A nanobody against a Barnesiella DUF721 protein

The target is a DUF721 domain-containing protein from Barnesiella, and the binder is a nanobody, a single antibody domain. Every structure and change in binding described here is computed by a model, not measured.

Target sequence: MQRKETQSIGDILDEILQTQKLDIGLDGARARQAWQETMGEVVAQYTEQLSYEKGTLIVTLTSAILRNELFMCRSQIIQKLNDKIGRQTIQNIIFK

Starting nanobody, numbered sequentially along its chain: QVQLQESGGGLVQAGGSLRLSCAASGSTSRIIVTGWYRQAPGKEREQVAGIWSVGITYYADSVKGRFTISRDNDTVYLQMNSLKPEDTAVYYCAARVPSRRVPNELDDYWGQGTQVTVSS

The predicted pose of the binder on its target:
């Protein structure tokens, strides 16, 4: 986030809002890319859909066994994904 | 096809240690996760630990801090420290691979099990 020294409060707010909108969009793309890079090609093959909204990564899987196995590991998956991204983008994962 | 063989079980006194091995053979490059499970007489089988091909690990709360899962090539290990009588069970390893017969399914392969007995 970049600030100018002589901006009005309104200008600062507008700049923050624009930066946050871009950052939110990039976080979604970063989360989806991190899933594909971190979980490997086989897990990616079984991933039907990925969506990201406000800290939550929603993963739709074609295998109930894989879903159960990933659910058991969800906290370590979150940690590994965020480490790949380089920031705490993912707060929660929902497996469906 | 994947074949799994457990070894390293035995009798040990409480507080002692054992190291279980699960040697995999066959189409081992297709394994995505290997887990250790245990079943005591009269109880349901429960997962105690798991390791993914990408390195992610899982531990049941009952064994956290005492058990460590690791992998070297096609062999998965379970180091069991500070063993308690309640850890007495038959321990099984299991591997999950993509099914070649049913689209979008996984096949699981199980070892025959190895007995761990912890005496007080």
């Amino acid at each position: 986030m970049q600030r100018k020294e002589t901006q009005s409060i309104g200008d600062i707010l507008d700049e923050i809002l624009q930066t946050q909108k871009l950052d939110i969009g990039l976080d979604g793309a970063r989360a989806r890319q991190a899933w594909q890079e971190t979980m490997g090609e086989v897990v990616a093959q079984y991933t039907e859909q990925l969506s990201y909204e406000k800290g939550t990564l929603i993963v739709t899987l074609t295998s109930a066994i894989l879903r159960n196995e990933l659910f058991m590991c969800r906290s370590q998956i979150i940690q590994k994904l965020n480490d790949k991204i380089g920031r705490q983008t993912i707060q929660n994962i929902i497996f469906k | 096809q994947v074949q799994l063989q457990e070894s390293g079980g035995g009798l040990v006194q409480a507080g002692g240690s054992l190291r279980l091995s699960c040697a995999a053979s066959g189409s081992t490059s297709r394994i995505i996760v290997t887990g250790w499970y245990r079943q005591a007489p009269g109880k349901e089988r429960e997962q105690v630990a798991g390791i993914w091909s990408v390195g992610i690990t899982y531990y049941a709360d009952s064994v956290k801090g005492r058990f460590t899962i690791s992998r070297d090539n096609d062999t998965v290990y379970l180091q069991m420290n500070s063993l308690k009588p309640e850890d007495t069970a038959v321990y099984y390893c299991a591997a999950r691979v993509p099914s070649r017969r049913v689209p979008n399914e996984l096949d699981d392969y199980w070892g025959q099990g190895t007995q761990v007995t912890v005496s007080s």

The starting design sits against a mostly helical surface. In its CDR2 loop, Trp52 lies on target Leu66, Glu69, Leu70 and Cys73, while binder Val54 and Ile56 meet target Met39. In CDR3, Leu106 rests against target Tyr46, Ile65 and Leu66, and binder Arg96 pairs with target Glu69. CDR1 adds Ile32 against target Val42. Each trial makes mutations in the incumbent, the best nanobody so far.

Problem 1. Binder Val54 touches target Met39, and binder Tyr58 lies on target Met72 and Cys73. Is the nanobody predicted to bind better with Val54→Thr + Tyr58→Gln?

Solution. No, worse, and the model finds no reliable placement for it. Both mutations put more polar side chains against sulfur-containing, hydrophobic ones, so either could be responsible.

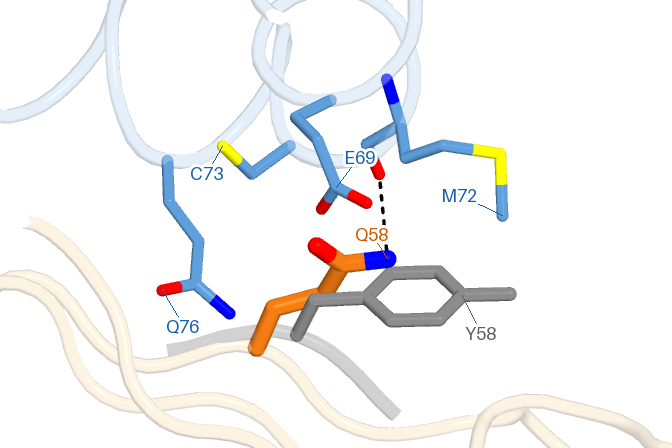
Tyr58→Gln beside target Glu69, Met72, Cys73 and Gln76, with the old side chain gray, the new one orange and target residues blue. Only one of the repeated predictions is pictured each time, with dashes for its possible hydrogen bonds; some don't hold up in repeat predictions, and the text doesn't count them.

Problem 2. Binder Asn104 meets target Thr62, and binder Leu106 meets target Tyr46, Ile65 and Leu66. Does Asn104→Ile + Leu106→Glu improve predicted binding?

Solution. No, it is a large regression, with no dependable pose. Placing a charge among hydrophobic side chains is a likely cause, though the mutations are not tested separately.

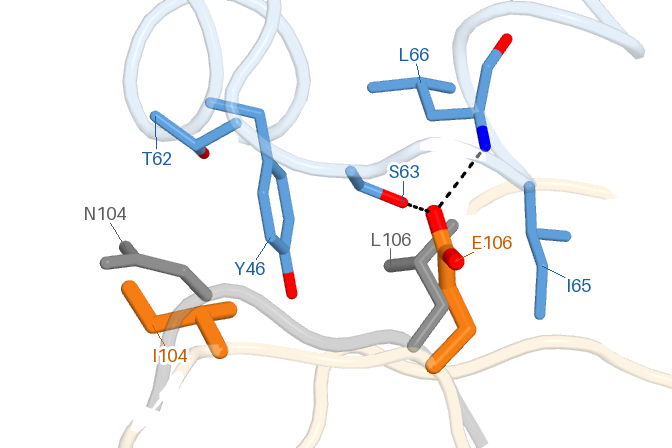
Asn104→Ile + Leu106→Glu near target Tyr46, Thr62, Ile65 and Leu66.

Problem 3. Binder Ile56 packs against target Met39 and Lys80. Would Ile56→Asn be expected to loosen the nanobody's grip?

Solution. Yes, its modelled grip loosens sharply and its placement becomes uncertain. Asparagine is similar in size but polar, which suggests that this site needs hydrophobic surface.

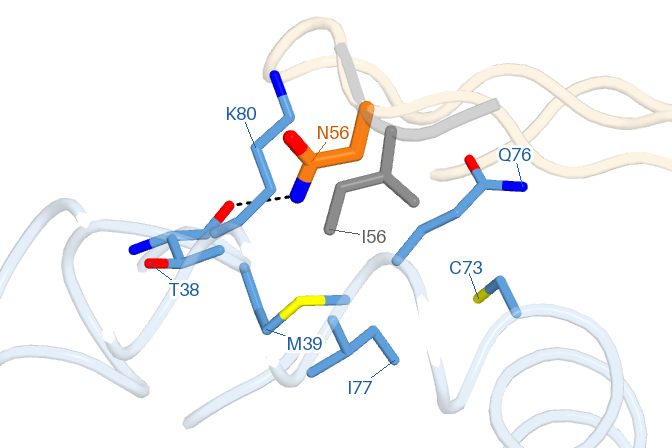
Ile56→Asn among target Met39, Cys73, Ile77 and Lys80.

Problem 4. Binder Val33 grazes target Glu69, while binder Tyr58 covers target Met72 and Cys73. Is predicted binding better with Val33→Ser + Tyr58→Phe?

Solution. No, worse. The serine hydrogen-bonds to target Glu69 and the phenylalanine keeps target Met72, but both the new ring and binder Trp52 lose target Cys73. The added bond may not repay the lost packing.

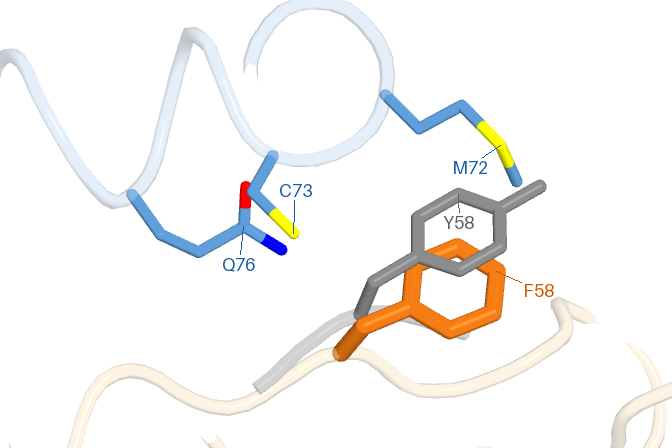
Tyr58→Phe beside target Met72, Cys73 and Gln76.

Problem 5. Binder Val54 contacts target Met39, and binder Leu106 contacts target Tyr46, Ile65 and Leu66. Does Val54→Ile + Leu106→Val improve computed binding?

Solution. No, it is a regression. Both new side chains keep the same partners, so the contacts do not explain the loss.

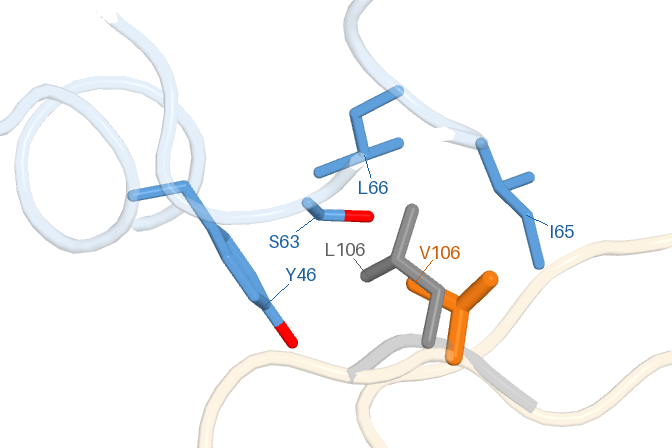
Leu106→Val with target Tyr46, Ser63, Ile65 and Leu66.

Problem 6. Binder Ile56 rests on target Met39 and Lys80. Would the Ile56→Asp variant lose grip in the model?

Solution. Yes, its predicted grip is far looser, and no convincing pose emerges. Aspartate could in principle pair with the target lysine, but losing hydrophobic packing probably matters more, as with asparagine.

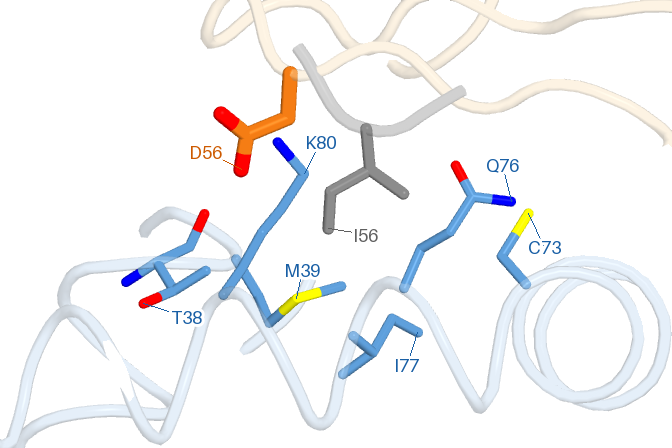
Ile56→Asp among target Met39, Cys73, Ile77 and Lys80.

Problem 7. Binder Ile56 touches target Met39 and Lys80, and binder Pro98 touches target Val42 and Tyr46. Is the nanobody expected to bind better with Ile56→Thr + Pro98→Glu?

Solution. No, far worse, and the model cannot settle on a complex. Both mutations make a hydrophobic contact more polar, and removing proline may also relax the shape of CDR3.

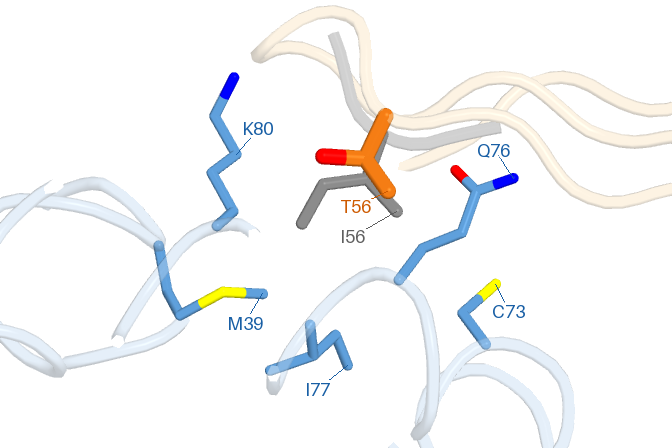
Ile56→Thr, laid onto the earlier design's pose, near target Met39, Ile77 and Lys80.

Problem 8. Binder Arg96 leans on target Ile65 and forms a salt bridge with target Glu69. Does Arg96→Asn represent an improvement in predicted binding?

Solution. Yes, an improvement, and the variant becomes the incumbent. Asparagine only brushes those same residues, so the contacts do not account for the gain. The salt bridge appears dispensable in this design.

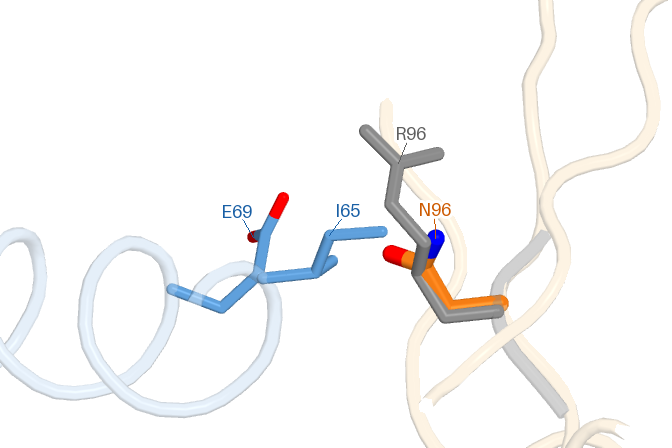
Arg96→Asn beside target Ile65 and Glu69.

Problem 9. In the new incumbent, Tyr58 rests on target Met72. Would Tyr58→Phe loosen the modelled grip?

Solution. Yes, greatly. The ring now meets target Cys73 instead, and binder Gln47 gains a hydrogen bond to target Glu69. Only a hydroxyl has been removed, which suggests that it helps position the ring, although it has no evident bonding partner on the target here.

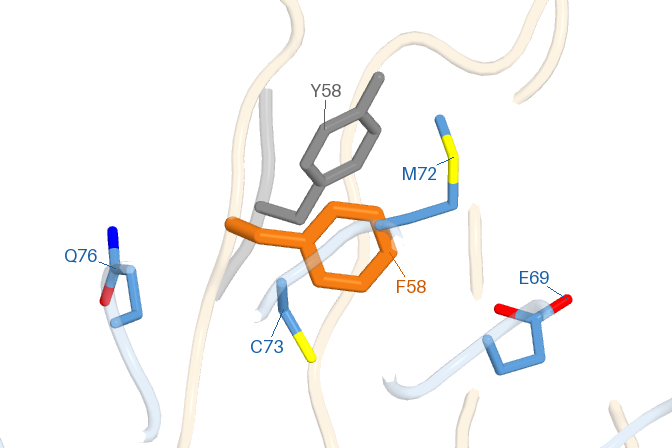
Tyr58→Phe with target Glu69, Met72, Cys73 and Gln76.

Problem 10. Binder Tyr58 touches target Met72, while binder Asn104 meets target Thr62 through packing and a backbone hydrogen bond. Is computed binding better with Tyr58→Phe + Asn104→Gly?

Solution. No, far worse, with no trustworthy pose. Tyr58→Phe is already costly alone, so the glycine's part is unclear.

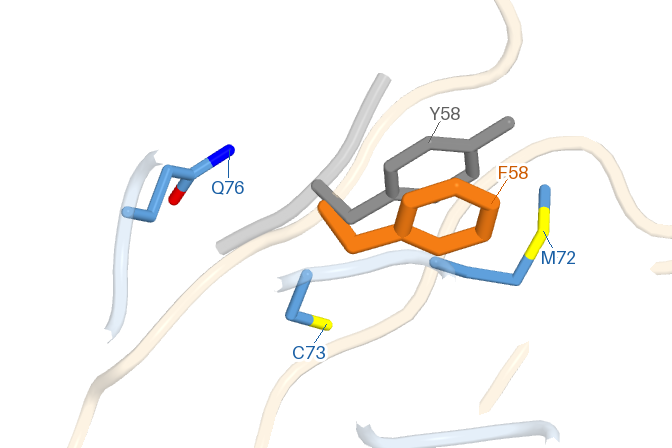
Tyr58→Phe near target Met72, Cys73 and Gln76.

Problem 11. Binder Gly55 has no lasting target contact, and binder Tyr58 lies on target Met72. Does Gly55→Lys + Tyr58→Asn improve modelled binding?

Solution. No, it is a large regression. The lysine skims target Gln76 and Lys80, and the asparagine meets target Cys73 in place of Met72. Other binder residues gain contacts with target Met72 and Gln76, but these apparently cannot replace the tyrosine.

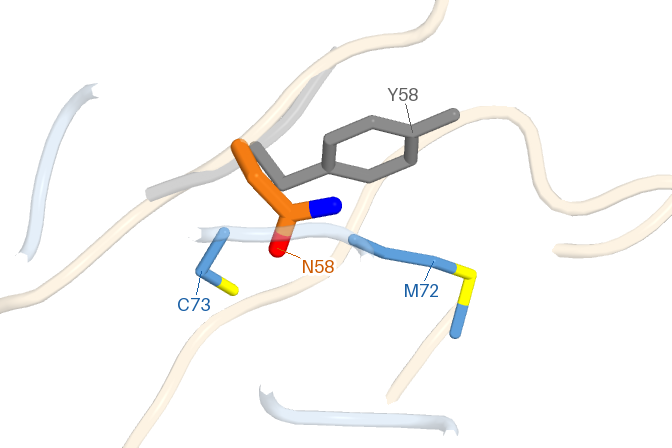
Tyr58→Asn beside target Met72 and Cys73.

Problem 12. Binder Ser99 lightly touches target Tyr46, and binder Leu106 sits against target Tyr46, Ile65 and Leu66. Would the Ser99→Thr + Leu106→Phe variant be expected to lose grip?

Solution. Yes, its predicted grip loosens greatly, leaving the pose unresolved. The rigid ring may fit poorly where leucine fits, or the branched threonine may disturb the loop.

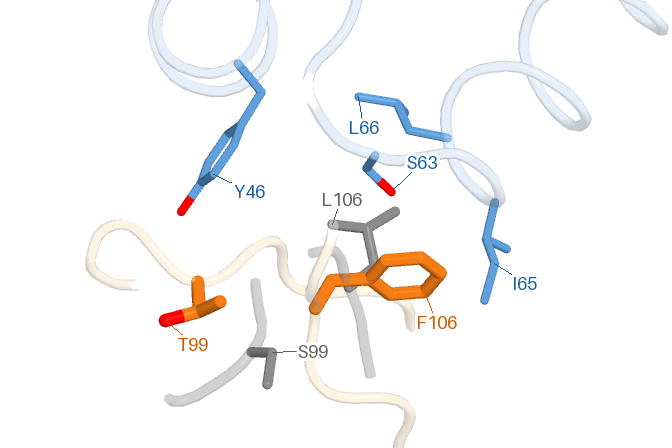
Ser99→Thr + Leu106→Phe near target Tyr46, Ser63, Ile65 and Leu66.

Problem 13. Binder Trp52 covers target Leu66, Glu69, Leu70 and Cys73, and binder Ile56 touches target Met39, Cys73 and Lys80. Is the nanobody predicted to bind better with Trp52→Phe + Ile56→Phe?

Solution. Yes, better, and both mutations join Asn96 in the incumbent. Binder Phe52 keeps the tryptophan's partners, while Phe56 keeps the isoleucine's and adds target Thr38, Gln76 and Ile77. Hydrogen bonds elsewhere are both gained and lost. Fuller packing across the target's helices is a plausible reason, though neither mutation can be credited alone.

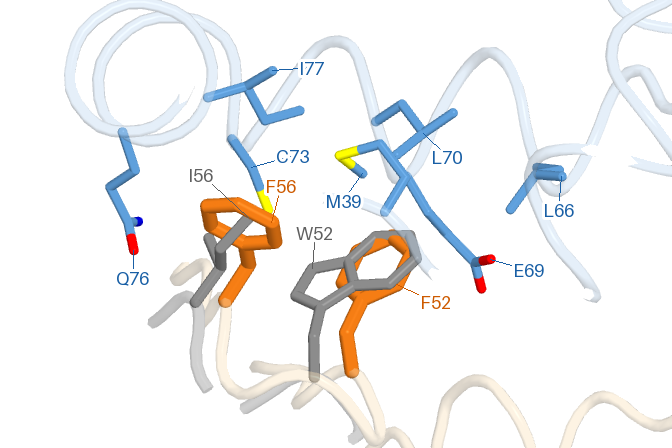
Trp52→Phe + Ile56→Phe against target Met39, Leu66, Leu70, Cys73 and Ile77.

Problem 14. Binder Asn96 grazes target Ile65 and Glu69, and binder Leu106 now contacts target Tyr46 and Ser63. Does Asn96→Arg + Leu106→Trp improve predicted binding?

Solution. Yes, it is an improvement, and this becomes the incumbent. Arginine restores the salt bridge to target Glu69. Tryptophan spreads over target Val42, Tyr46, Ser63 and Leu66 and hydrogen-bonds to that serine. Together these gains seem to outweigh losses elsewhere, including binder Pro98's contact with target Tyr46. Since removing the arginine helped earlier, its own contribution is uncertain.

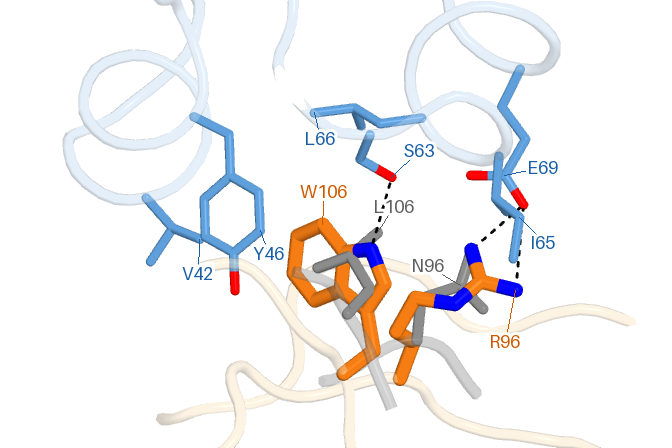
Asn96→Arg + Leu106→Trp with target Val42, Tyr46, Ser63, Leu66 and Glu69.

Problem 15. Binder Tyr58 now hydrogen-bonds to target Glu69 and lies against target Glu69, Met72 and Cys73. Binder Asn104 just reaches target Tyr46 and Thr62. Would Tyr58→Asp + Asn104→Leu loosen the computed grip?

Solution. Yes, severely, and no reliable pose remains. Aspartate removes the ring and brings a negative charge near target Glu69, a likely source of repulsion, though the leucine may also contribute.

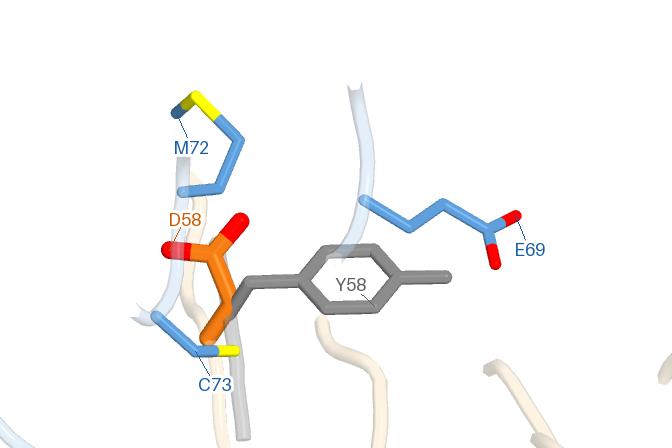
Tyr58→Asp beside target Glu69, Met72 and Cys73.

Problem 16. Binder Tyr58 still bonds to target Glu69 and covers target Met72 and Cys73. Is predicted binding better with Tyr58→Asp alone?

Solution. No, far worse, again with an uncertain placement. This mutation is enough by itself, probably through some mix of lost packing, a lost hydrogen bond and charge repulsion.

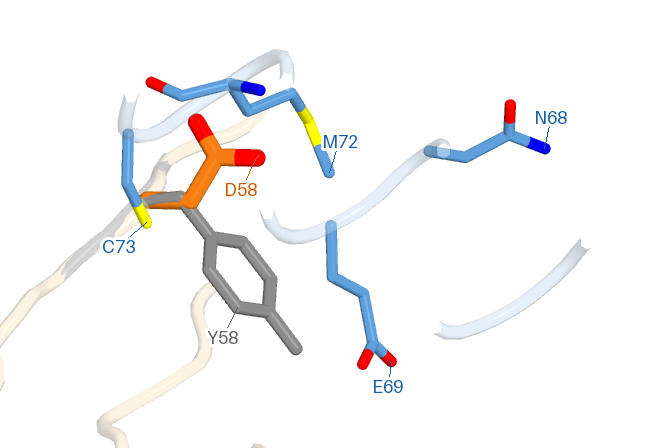
Tyr58→Asp, laid onto the earlier design's pose, near target Glu69, Met72 and Cys73.

Problem 17. Binder Arg96 pairs with target Glu69, and binder Trp106 covers target Val42, Tyr46, Ser63 and Leu66, bonding to the serine. Does Arg96→Val + Trp106→Met improve modelled binding?

Solution. No, it is a large regression. Valine touches target Ile65, and methionine meets target Tyr46, Ser63, Ile65 and Leu66. Binder Tyr37 and Gln47 pick up hydrogen bonds to target Glu69, but these probably cannot offset losing the salt bridge, the bond to target Ser63 and CDR3's packing against target Val42.

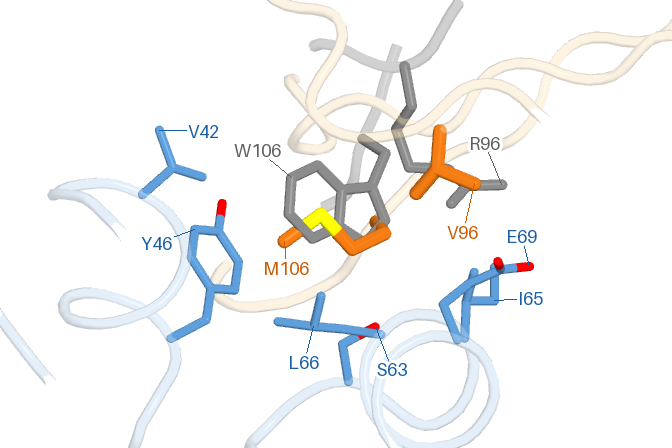
Arg96→Val + Trp106→Met with target Val42, Tyr46, Ser63, Ile65 and Glu69.

The best design overall comes from trial 14. It carries Trp52→Phe + Ile56→Phe + Leu106→Trp, with position 96 back at its original arginine. It is predicted to bind far better than the start, and its interface is modelled with confidence.

Final nanobody: QVQLQESGGGLVQAGGSLRLSCAASGSTSRIIVTGWYRQAPGKEREQVAGIFSVGFTYYADSVKGRFTISRDNDTVYLQMNSLKPEDTAVYYCAARVPSRRVPNEWDDYWGQGTQVTVSS

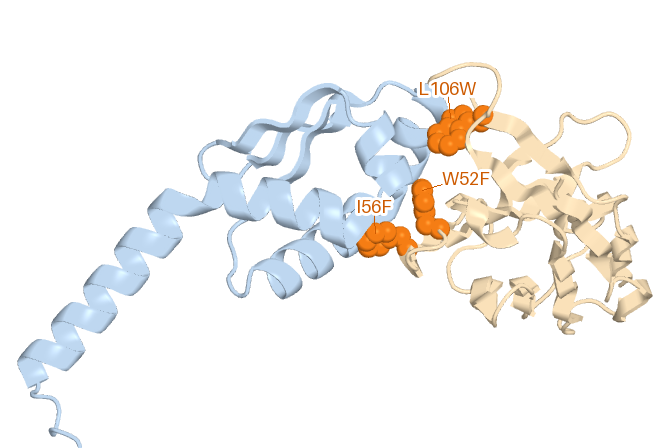
The final complex, with the target pale blue, the binder pale orange and the side chains that differ from the start as orange spheres.

For this target, the predictions favor aromatic side chains laid across its helices. Binder Phe52 covers target Leu66, Leu70 and Cys73, binder Phe56 spans target Met39 and Ile77, and binder Trp106 covers target Val42 and Tyr46 while bonding to target Ser63. Binder position 58 favors tyrosine, whose ring lies on target Met72 and Cys73 and whose hydroxyl can reach target Glu69. Every variant that replaces it fares worse.

Binder Arg96 also pairs with target Glu69, though asparagine does better there in the starting design. Binder Ile32 and Pro98 add hydrophobic contact with target Val42, and binder Thr57 and Glu105 make backbone hydrogen bonds to target Gln76 and Tyr46, respectively.

The predictions argue against small polar or acidic side chains at binder positions 56 and 58. At binder position 106, variants with glutamate, valine, phenylalanine or methionine all lose, though always alongside another mutation, which hints that shape matters there as well as hydrophobicity.